The target is myophilin isoform X2, or possibly one domain of it, from the sea anemone Nematostella vectensis. The site is a mostly helical surface bordered by loops, and the binder is a nanobody.

Target sequence: MRVKTRSRAESYFASKCHYHIYACQNTLKSGVVLCKLANAIQPGAIKKINNAKMNFMMMENIENFCNFVQTKGVASQYQFVTIDLFEGKNMHQVLITLNDLKNQTEKL

Starting nanobody: QVKLEESGGGLVQAGGSLRLSCAASGRSIGLHPMGWFRQTPGKERELVAAILLRTGEIHYADSVKGRFTISRDNAKSTVYLQMNSLKPEDTAVYYCAATTQRDGEPYWGPGTQVTVSS

Structure prediction before any mutation:
Amino acid sequence: MRVKTRSRAESYFASKCHYHIYACQNTLKSGVVLCKLANAIQPGAIKKINNAKMNFMMMENIENFCNFVQTKGVASQYQFVTIDLFEGKNMHQVLITLNDLKNQTEKL
Amino acid sequence: QVKLEESGGGLVQAGGSLRLSCAASGRSIGLHPMGWFRQTPGKERELVAAILLRTGEIHYADSVKGRFTISRDNAKSTVYLQMNSLKPEDTAVYYCAATTQRDGEPYWGPGTQVTVSS
């Protein structure tokens, strides 16, 4: 049976991230996947996605995604900040944010 | 464009302190992450500390946590690196950096030498 066509970032979030926290942090750390998810939800939301060669560029990608989350009606208590993901210090909050973002954007 | 100029480098004995300053000027300097990198001969530049100027979030490399403090003075458009408990291993050229909208590359200052003698 073919998987329904959702973005690869949405599929990854829905299926595995909850159980494999270190793999989730490694996959999301560059911010590239998250920025692509934002653009899949709202084309053009993030104009520039850094190629993420350097940690400094990764942090900027993540910050841009966090700003996007803010615009989509995710309440502040469900939001994560850049360091939660980049340092891996609160991956649970990252997952809460992604789940609420899904809920908010499915209502639109 | 952003223009970055470092100051405050020099020679110091192990255990000592230095404070580096990075004066930033140009468009949009308050909207981009800024930070400090360092480089020794034959190695790539490594991130030392970053501050996300939109949110104030701060990141440190593990090798400097507890010894270095990054801060900013919004009134002067200046970012600082307070370096305490310096070790010979901290000897490097220190570069101020800001992210830009250019593909994959930070905007760099010219660098300032820090030398820690034993």
């Amino acid at each position: 049976m073919r998987v329904k066509t959702r973005s690869r970032a949405e599929s990854y979030f829905a299926s595995k991230c909850h159980y494999h926290i270190y793999a989730c942090q490694n996959t999301l750390k560059s911010g590239v996947v998250l920025c692509k998810l934002a653009n899949a939800i709202q084309p053009g939301a993030i104009k520039k996605i850094n190629n993420a060669k350097m940690n400094f560029m990764m942090m900027e990608n993540i910050e841009n995604f966090c700003n996007f989350v803010q615009t989509k009606g995710v309440a502040s208590q469900y939001q994560f900040v850049t360091i939660d993901l980049f340092e891996g210090k609160n991956m649970h909050q990252v997952l809460i944010t992604l789940n609420d973002l899904k809920n908010q954007t499915e209502k639109l | 464009q952003v223009k970055l100029e470092e100051s405050g480098g020099g020679l110091v004995q192990a255990g000592g302190s230095l404070r580096l300053s990075c004066a930033a000027s140009g468009r949009s300097i308050g909207l981009h992450p800024m930070g400090w990198f360092r480089q020794t001969p034959g190695k790539e530049r490594e991130l030392v500390a970053a501050i996300l100027l939109r949110t104030g979030e701060i990141h440190y490399a593990d090798s400097v946590k507890g010894r270095f403090t990054i801060s900013r003075d919004n009134a002067k458009s200046t970012v600082y690196l307070q370096m305490n408990s310096l070790k010979p291993e901290d000897t490097a050229v220190y570069y101020c950096a800001a992210t830009t909208q250019r593909d994959g590359e930070p905007y760099w200052g010219p660098g300032t030498q820090v030398t820690v003698s034993s």

Numbering runs sequentially along each chain, with no antibody scheme. The site mixes hydrophobic target residues (Met54, Phe56, Met57, Met59) with acidic ones (Glu60, Glu63, Glu87). Nothing here is measured in a lab: structures and outcomes alike are computed predictions. Every swap is in the binder, and each mutant is built on and compared with the best design so far, the incumbent.

## Positions 33, 58 and 99

Do alanine in place of Pro33, leucine in place of Ile58 and serine in place of Thr99 leave affinity intact? Pro33, in CDR1, rests on target Phe56 and Glu60, and Ile58, in CDR2, grazes target Ile83 and Glu87. Thr99, in CDR3, touches target Phe56 and Met57 and hydrogen-bonds to Glu60.

No, predicted affinity drops sharply, and no reliable pose emerges. Trimming two side chains around target Phe56 may loosen the fit, though the swaps can't be judged separately.

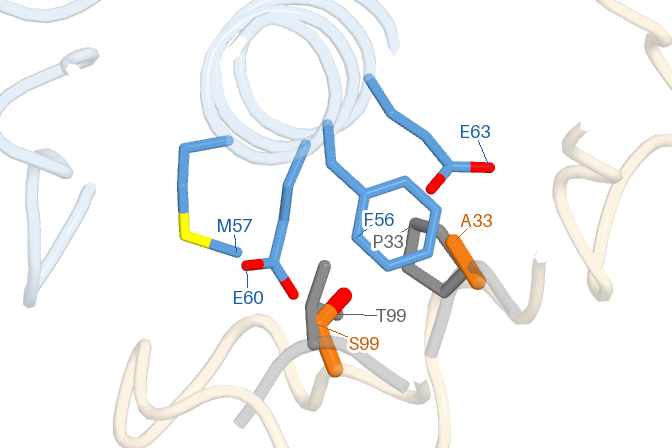
Ala33 and Ser99 are overlaid on the incumbent's pose near target Phe56, Met57 and Glu60, with old side chains gray, new ones orange and target residues blue. Here and below, any dashes link polar atoms that lie close in one sampled model; the description keeps to bonds found in a majority of the models.

## Position 106

With glycine in place of Pro106, a CDR3 residue lying against target Met54, Phe56 and Met57, would binding suffer?

Yes, predicted binding suffers badly, and the nanobody can't be placed with confidence. Glycine offers this patch no side chain and probably makes the loop floppier too.

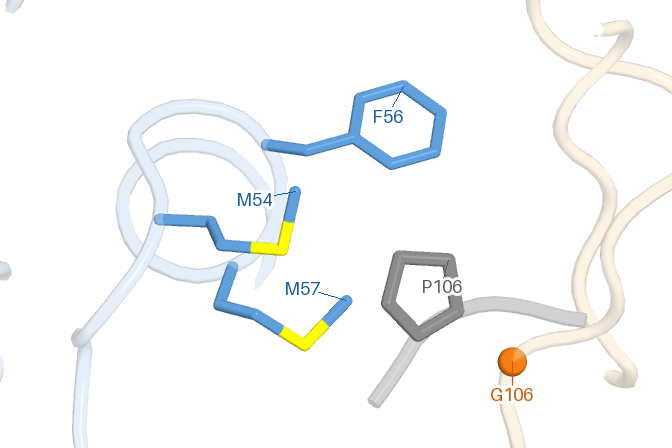
Glycine in place of Pro106 is overlaid on the incumbent's pose beside target Met54, Phe56 and Met57.

## Positions 58, 59 and 99

Does a mutant with aspartate in place of Ile58, methionine in place of His59 and leucine in place of Thr99 lose or gain affinity? Ile58 is peripheral, His59 touches target Met59 and Phe86 and hydrogen-bonds to Glu87, and Thr99 bonds to target Glu60.

It loses a great deal of predicted affinity, and its pose is uncertain. Neither methionine nor leucine can make those side-chain hydrogen bonds, and aspartate adds negative charge near target Glu87. Any of these could contribute.

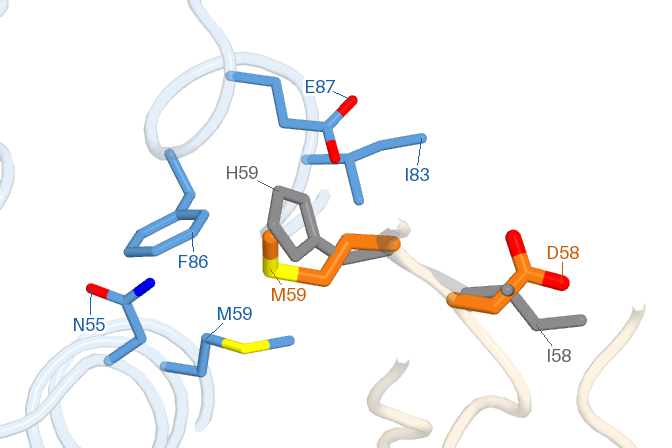
The Asp58 and Met59 swaps appear with target Met59, Ile83, Phe86 and Glu87.

## Position 97

Does histidine in place of Ala97, which meets target Phe56 at the base of CDR3, leave affinity intact?

No, predicted affinity falls steeply, with no dependable pose. The likely trouble is size, since histidine's ring would compete for the space that target Phe56 occupies.

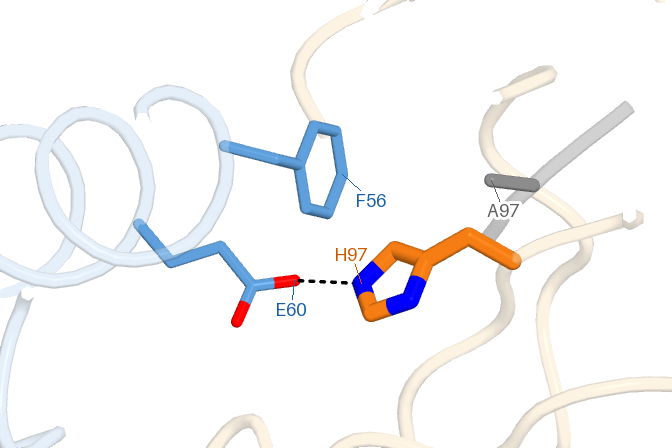
Histidine in place of Ala97 is shown with target Phe56 and Glu60.

## Position 57

Would binding suffer with glycine in place of Glu57? This CDR2 glutamate lies along target Val81, Thr82 and Ile83, hydrogen-bonding to the backbone of the last two and to Thr82's side chain.

Yes, predicted binding weakens. Gly57 makes no lasting contact, and binder Arg54 and His59 lose their packing against target Glu63 and Glu87, respectively. The glutamate probably helps pin CDR2 in position.

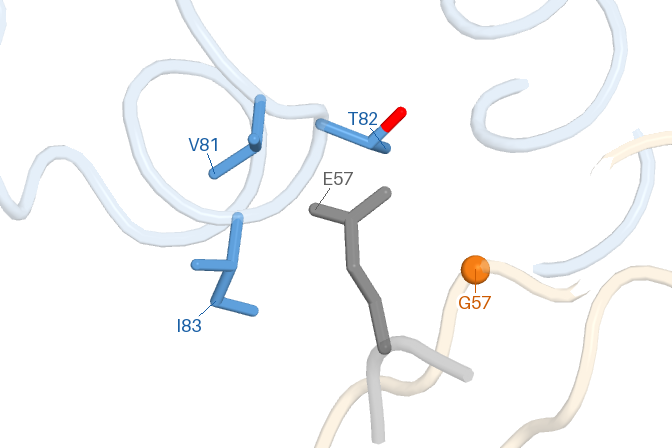
Glycine in place of Glu57 appears beside target Val81, Thr82 and Ile83.

## Position 54

Does histidine in place of Arg54, a CDR2 residue touching target Glu63 and Asn67, lose or gain affinity?

It loses predicted affinity. His54 reaches target Glu63 but not Asn67, and binder Thr99 slips off target Met57. Arginine's length and positive charge seem better suited to this acidic, polar stretch.

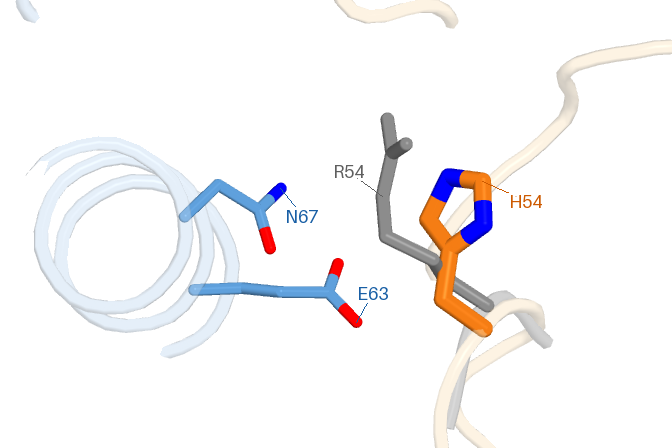
Histidine in place of Arg54 is shown with target Glu63 and Asn67.

## Position 33

Does isoleucine in place of Pro33, which sits against target Phe56 and Glu60, leave affinity unchanged?

No, predicted affinity actually increases, and this mutant becomes the incumbent. Ile33 keeps both contacts and adds target Met59, while the binder's framework Leu47 meets target Phe56. Fuller hydrophobic packing apparently outweighs the contacts that CDR2 loses with target Glu63 and Thr82.

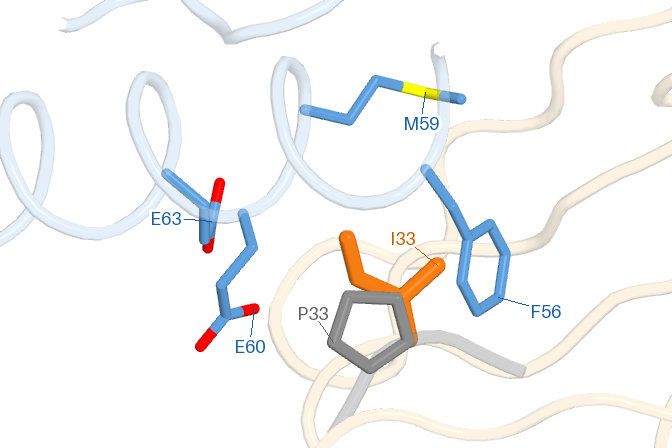
Isoleucine in place of Pro33 appears among target Phe56, Met59, Glu60 and Glu63.

## Leucine at 33

With leucine in place of Ile33, now touching target Phe56, Met59 and Glu60, would binding suffer?

No, predicted binding improves, and Leu33 is carried forward. It touches the same residues, while binder Ala50 gains packing with target Met59 and binder Thr99 with target Glu60. Binder Trp108 loses target Met54. Leucine branches farther from the backbone, which may let its neighbors settle closer.

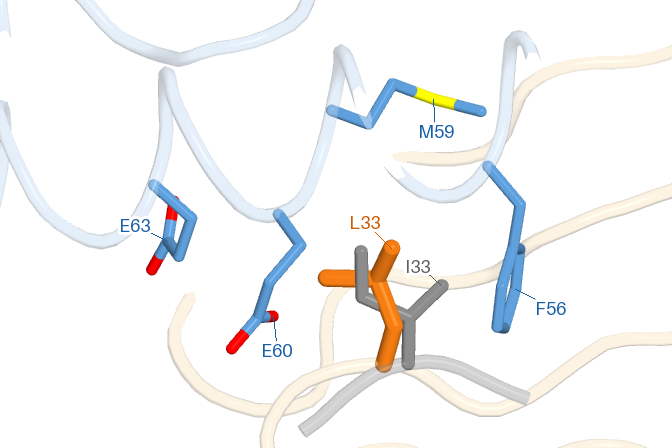
Leucine in place of Ile33 is shown with target Phe56, Met59, Glu60 and Glu63.

## Positions 33, 99 and 104

Is affinity lost or gained with lysine in place of Leu33, tyrosine in place of Thr99 and arginine in place of Gly104? Leu33 and Thr99 both press on target Phe56 and Glu60, while Gly104, in CDR3, skims target Lys48, Asn50 and Met57.

Predicted affinity plunges, and no convincing pose remains. Possible causes include a charge buried in the hydrophobic patch, crowding by tyrosine, and repulsion between arginine and target Lys48.

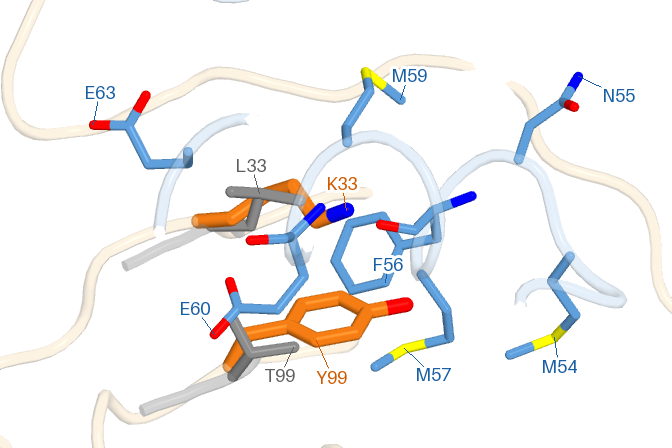
Lys33 and Tyr99 are overlaid on the incumbent's pose near target Phe56, Met57, Met59 and Glu60.

## Position 55

Does aspartate in place of Thr55, a CDR2 residue that only brushes target Val81, leave affinity intact?

No, predicted affinity drops sharply, and the pose becomes unreliable. So faint a contact doesn't explain the loss, though extra negative charge near binder Glu57 and target Glu63 might.

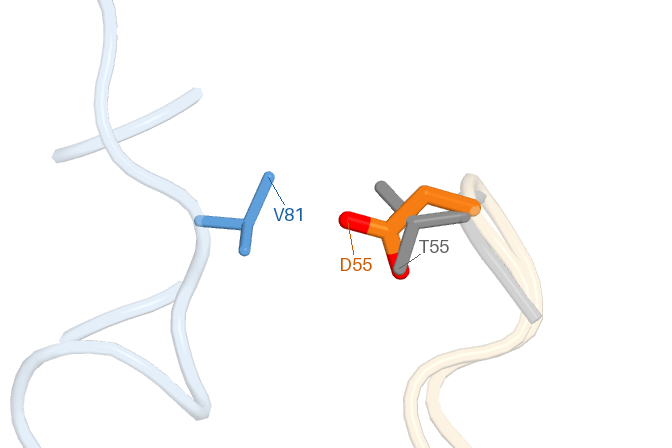
Aspartate in place of Thr55 is overlaid on the incumbent's pose beside target Val81.

## Positions 55, 57 and 58

Would binding suffer with alanine in place of Thr55, phenylalanine in place of Glu57 and valine in place of Ile58? The outer two hardly touch the target, while Glu57 bonds to the backbone of target Thr82 and Ile83.

Yes, predicted binding suffers. Ala55 and Val58 stay peripheral, and Phe57 keeps only target Val81. Binder Arg54 loses a salt bridge to target Glu63, although CDR3 gains hydrogen bonds to target Lys48 and Asn64. The missing backbone bonds are a plausible cause, as with Gly57.

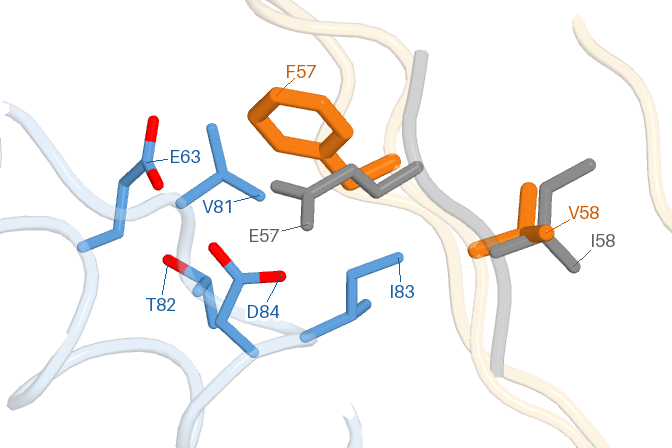
The Phe57 and Val58 swaps appear with target Glu63, Val81, Thr82 and Ile83.

## Position 102

Does phenylalanine in place of Arg102, a CDR3 residue with no stable target contact, lose or gain affinity?

Neither: predicted affinity is about the same, so the incumbent stays. Phe102 finds no steady partner either, which probably explains why such different chemistry matters so little.

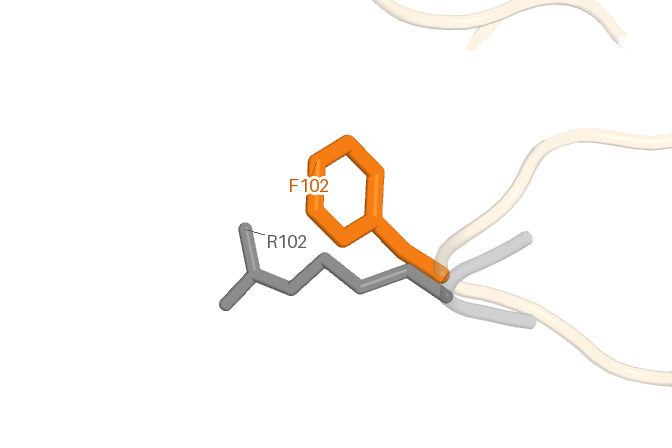
Phenylalanine in place of Arg102 is shown with no target residue close enough to draw.

## Position 105

Does serine in place of Glu105, which forms a salt bridge from CDR3 to target Lys48, leave affinity intact?

Yes, predicted affinity is essentially intact, and the incumbent keeps its place. Ser105 gives up the bridge and merely grazes target Asn50 and Met57. Salt bridges at an interface's edge often contribute little because water competes for both charges, which may apply here.

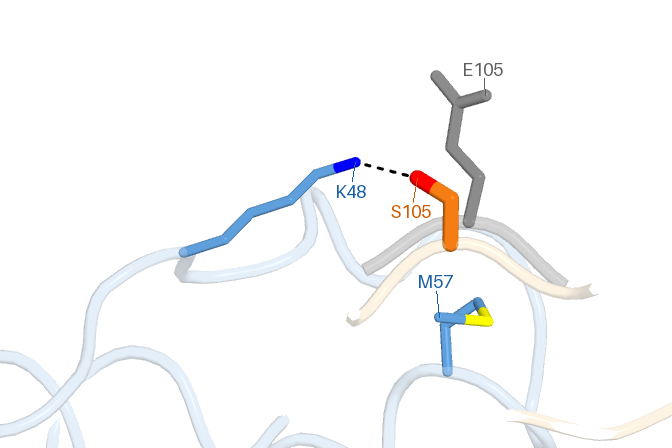
Serine in place of Glu105 appears with target Lys48 and Met57.

## Positions 33, 35 and 50

Would binding suffer with isoleucine in place of Leu33, arginine in place of Gly35 and valine in place of Ala50? Leu33 and CDR2's Ala50 both contact target Phe56 and Met59, while CDR1's Gly35 just reaches that phenylalanine.

Yes, predicted binding suffers severely, leaving no trustworthy pose. An earlier incumbent accommodates Ile33, so suspicion falls on Arg35 and Val50, either of which could crowd target Phe56.

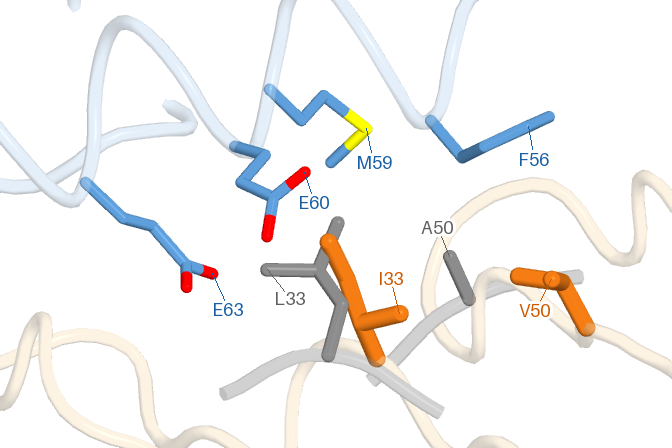
The Ile33 and Val50 swaps are shown with target Phe56, Met59, Glu60 and Glu63.

## Positions 100, 104 and 106

Does a mutant with glycine in place of Thr100, tyrosine in place of Gly104 and histidine in place of Pro106 lose or gain affinity? Within CDR3, Thr100 brushes target Glu60, Gly104 skims target Lys48, Asn50 and Met57, and Pro106 rests on target Phe56 and Met57.

It gains predicted affinity, and all three swaps join the incumbent. Tyr104 lies along target Ile46, Lys47 and Lys48, hydrogen-bonding to Lys47's backbone. His106 touches target Met57 and bonds to Asn50 and Glu60, while Gly100 has no steady contact. Binder Arg54 also reaches target Gln70. Together these gains seem to outweigh the bonds to target Glu60 that binder His32 and Thr99 lose.

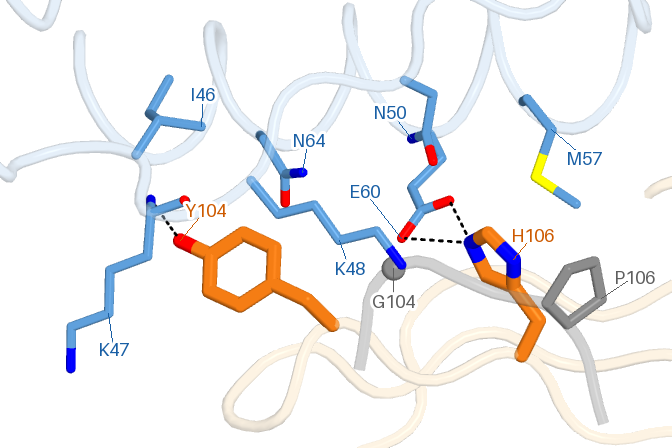
The Tyr104 and His106 swaps appear with target Ile46, Lys47, Lys48, Asn50, Met57 and Glu60.

## Tyrosine at 106

Does tyrosine in place of His106, the link between target Asn50 and Glu60, leave affinity intact?

No, predicted affinity drops. Tyr106 bonds to target Asn50 and touches Phe56 and Met57, but makes no bond to Glu60. Binder His32 and Thr99 recover theirs, while binder Leu33 loses target Met59. Histidine's compact ring, with a nitrogen on either side, may bridge this gap better.

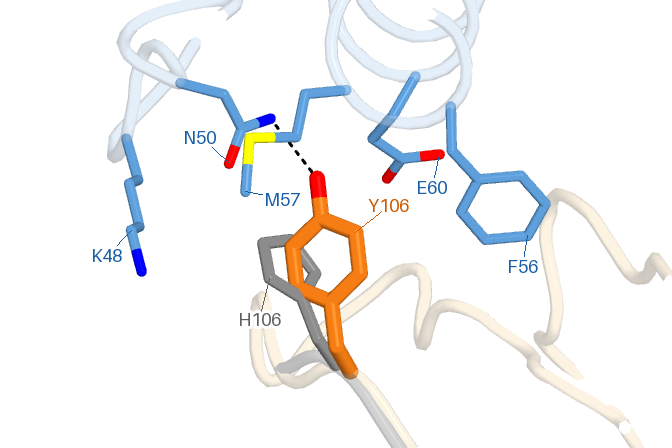
Tyrosine in place of His106 is shown with target Asn50, Phe56, Met57 and Glu60.

## Tyrosine at 33

With tyrosine in place of Leu33, which nestles against target Phe56, Met59 and Glu60, would binding suffer?

Yes, predicted binding is far weaker, and no clear pose emerges. A space that suits leucine and isoleucine is probably too tight for a rigid ring with a polar tip.

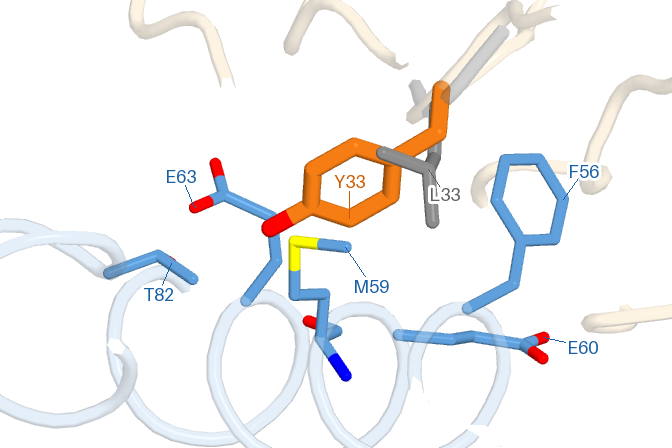
Tyrosine in place of Leu33 is overlaid on the incumbent's pose near target Phe56, Met59 and Glu60.

## Position 104

Does serine in place of Tyr104, which covers target Ile46 through Lys48 and bonds to that loop's backbone, lose or gain affinity?

It loses predicted affinity by a wide margin. Ser104 touches only target Lys48, and binder Leu47 comes away from target Phe56. Both side chains carry a hydroxyl, so tyrosine's reach and broad ring are probably what count.

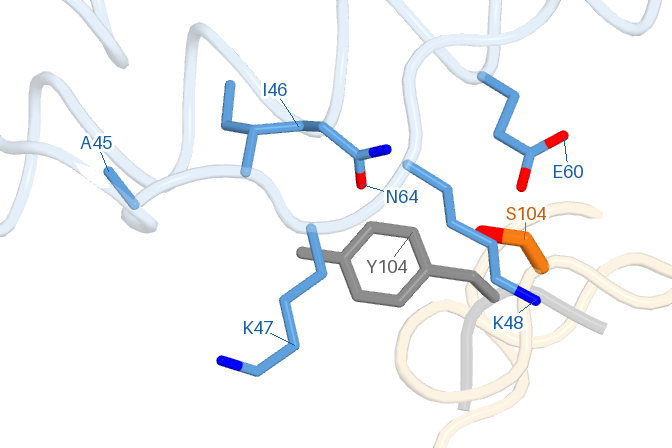
Serine in place of Tyr104 appears beside target Ile46, Lys47 and Lys48.

## What the predictions favor

The best design carries Leu33, Gly100, Tyr104 and His106. It has a confidently modelled interface and is predicted to bind far better than the starting nanobody.

Final sequence: QVKLEESGGGLVQAGGSLRLSCAASGRSIGLHLMGWFRQTPGKERELVAAILLRTGEIHYADSVKGRFTISRDNAKSTVYLQMNSLKPEDTAVYYCAATGQRDYEHYWGPGTQVTVSS

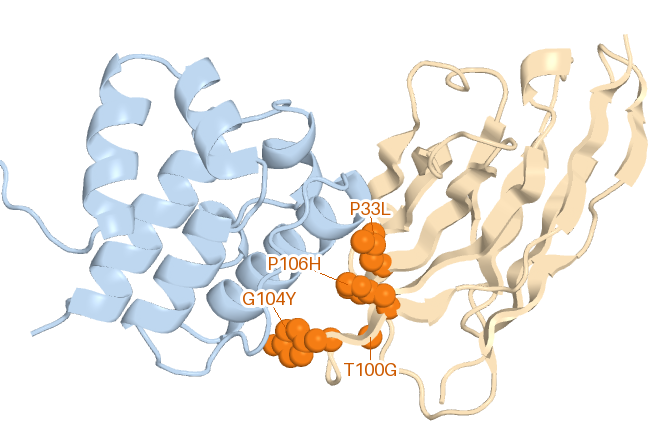
The whole final complex shows the target in pale blue and the binder in pale orange, with side chains that differ from the start as orange spheres.

The predictions favor a snug hydrophobic cradle for target Phe56 and Met59. On the binder, that means leucine at 33, alongside framework Phe37 and Leu47, with small residues retained at 35, 50 and 97.

Around that core, they favor side chains that reach specific partners. In CDR2, Arg54 pairs with target Glu63, Glu57 bonds to the backbone of target Thr82 and Ile83, and His59, never tested alone, bonds to target Glu87. In CDR3, tyrosine at 104 covers the target loop around Lys47, and histidine at 106 links target Asn50 and Glu60. Binder positions 102 and 105 look more forgiving.

The swaps to avoid are bulky rings at 33 or 97, glycine at 57 or 106, histidine at 54, aspartate at 55, tyrosine at 106 and a short side chain at 104.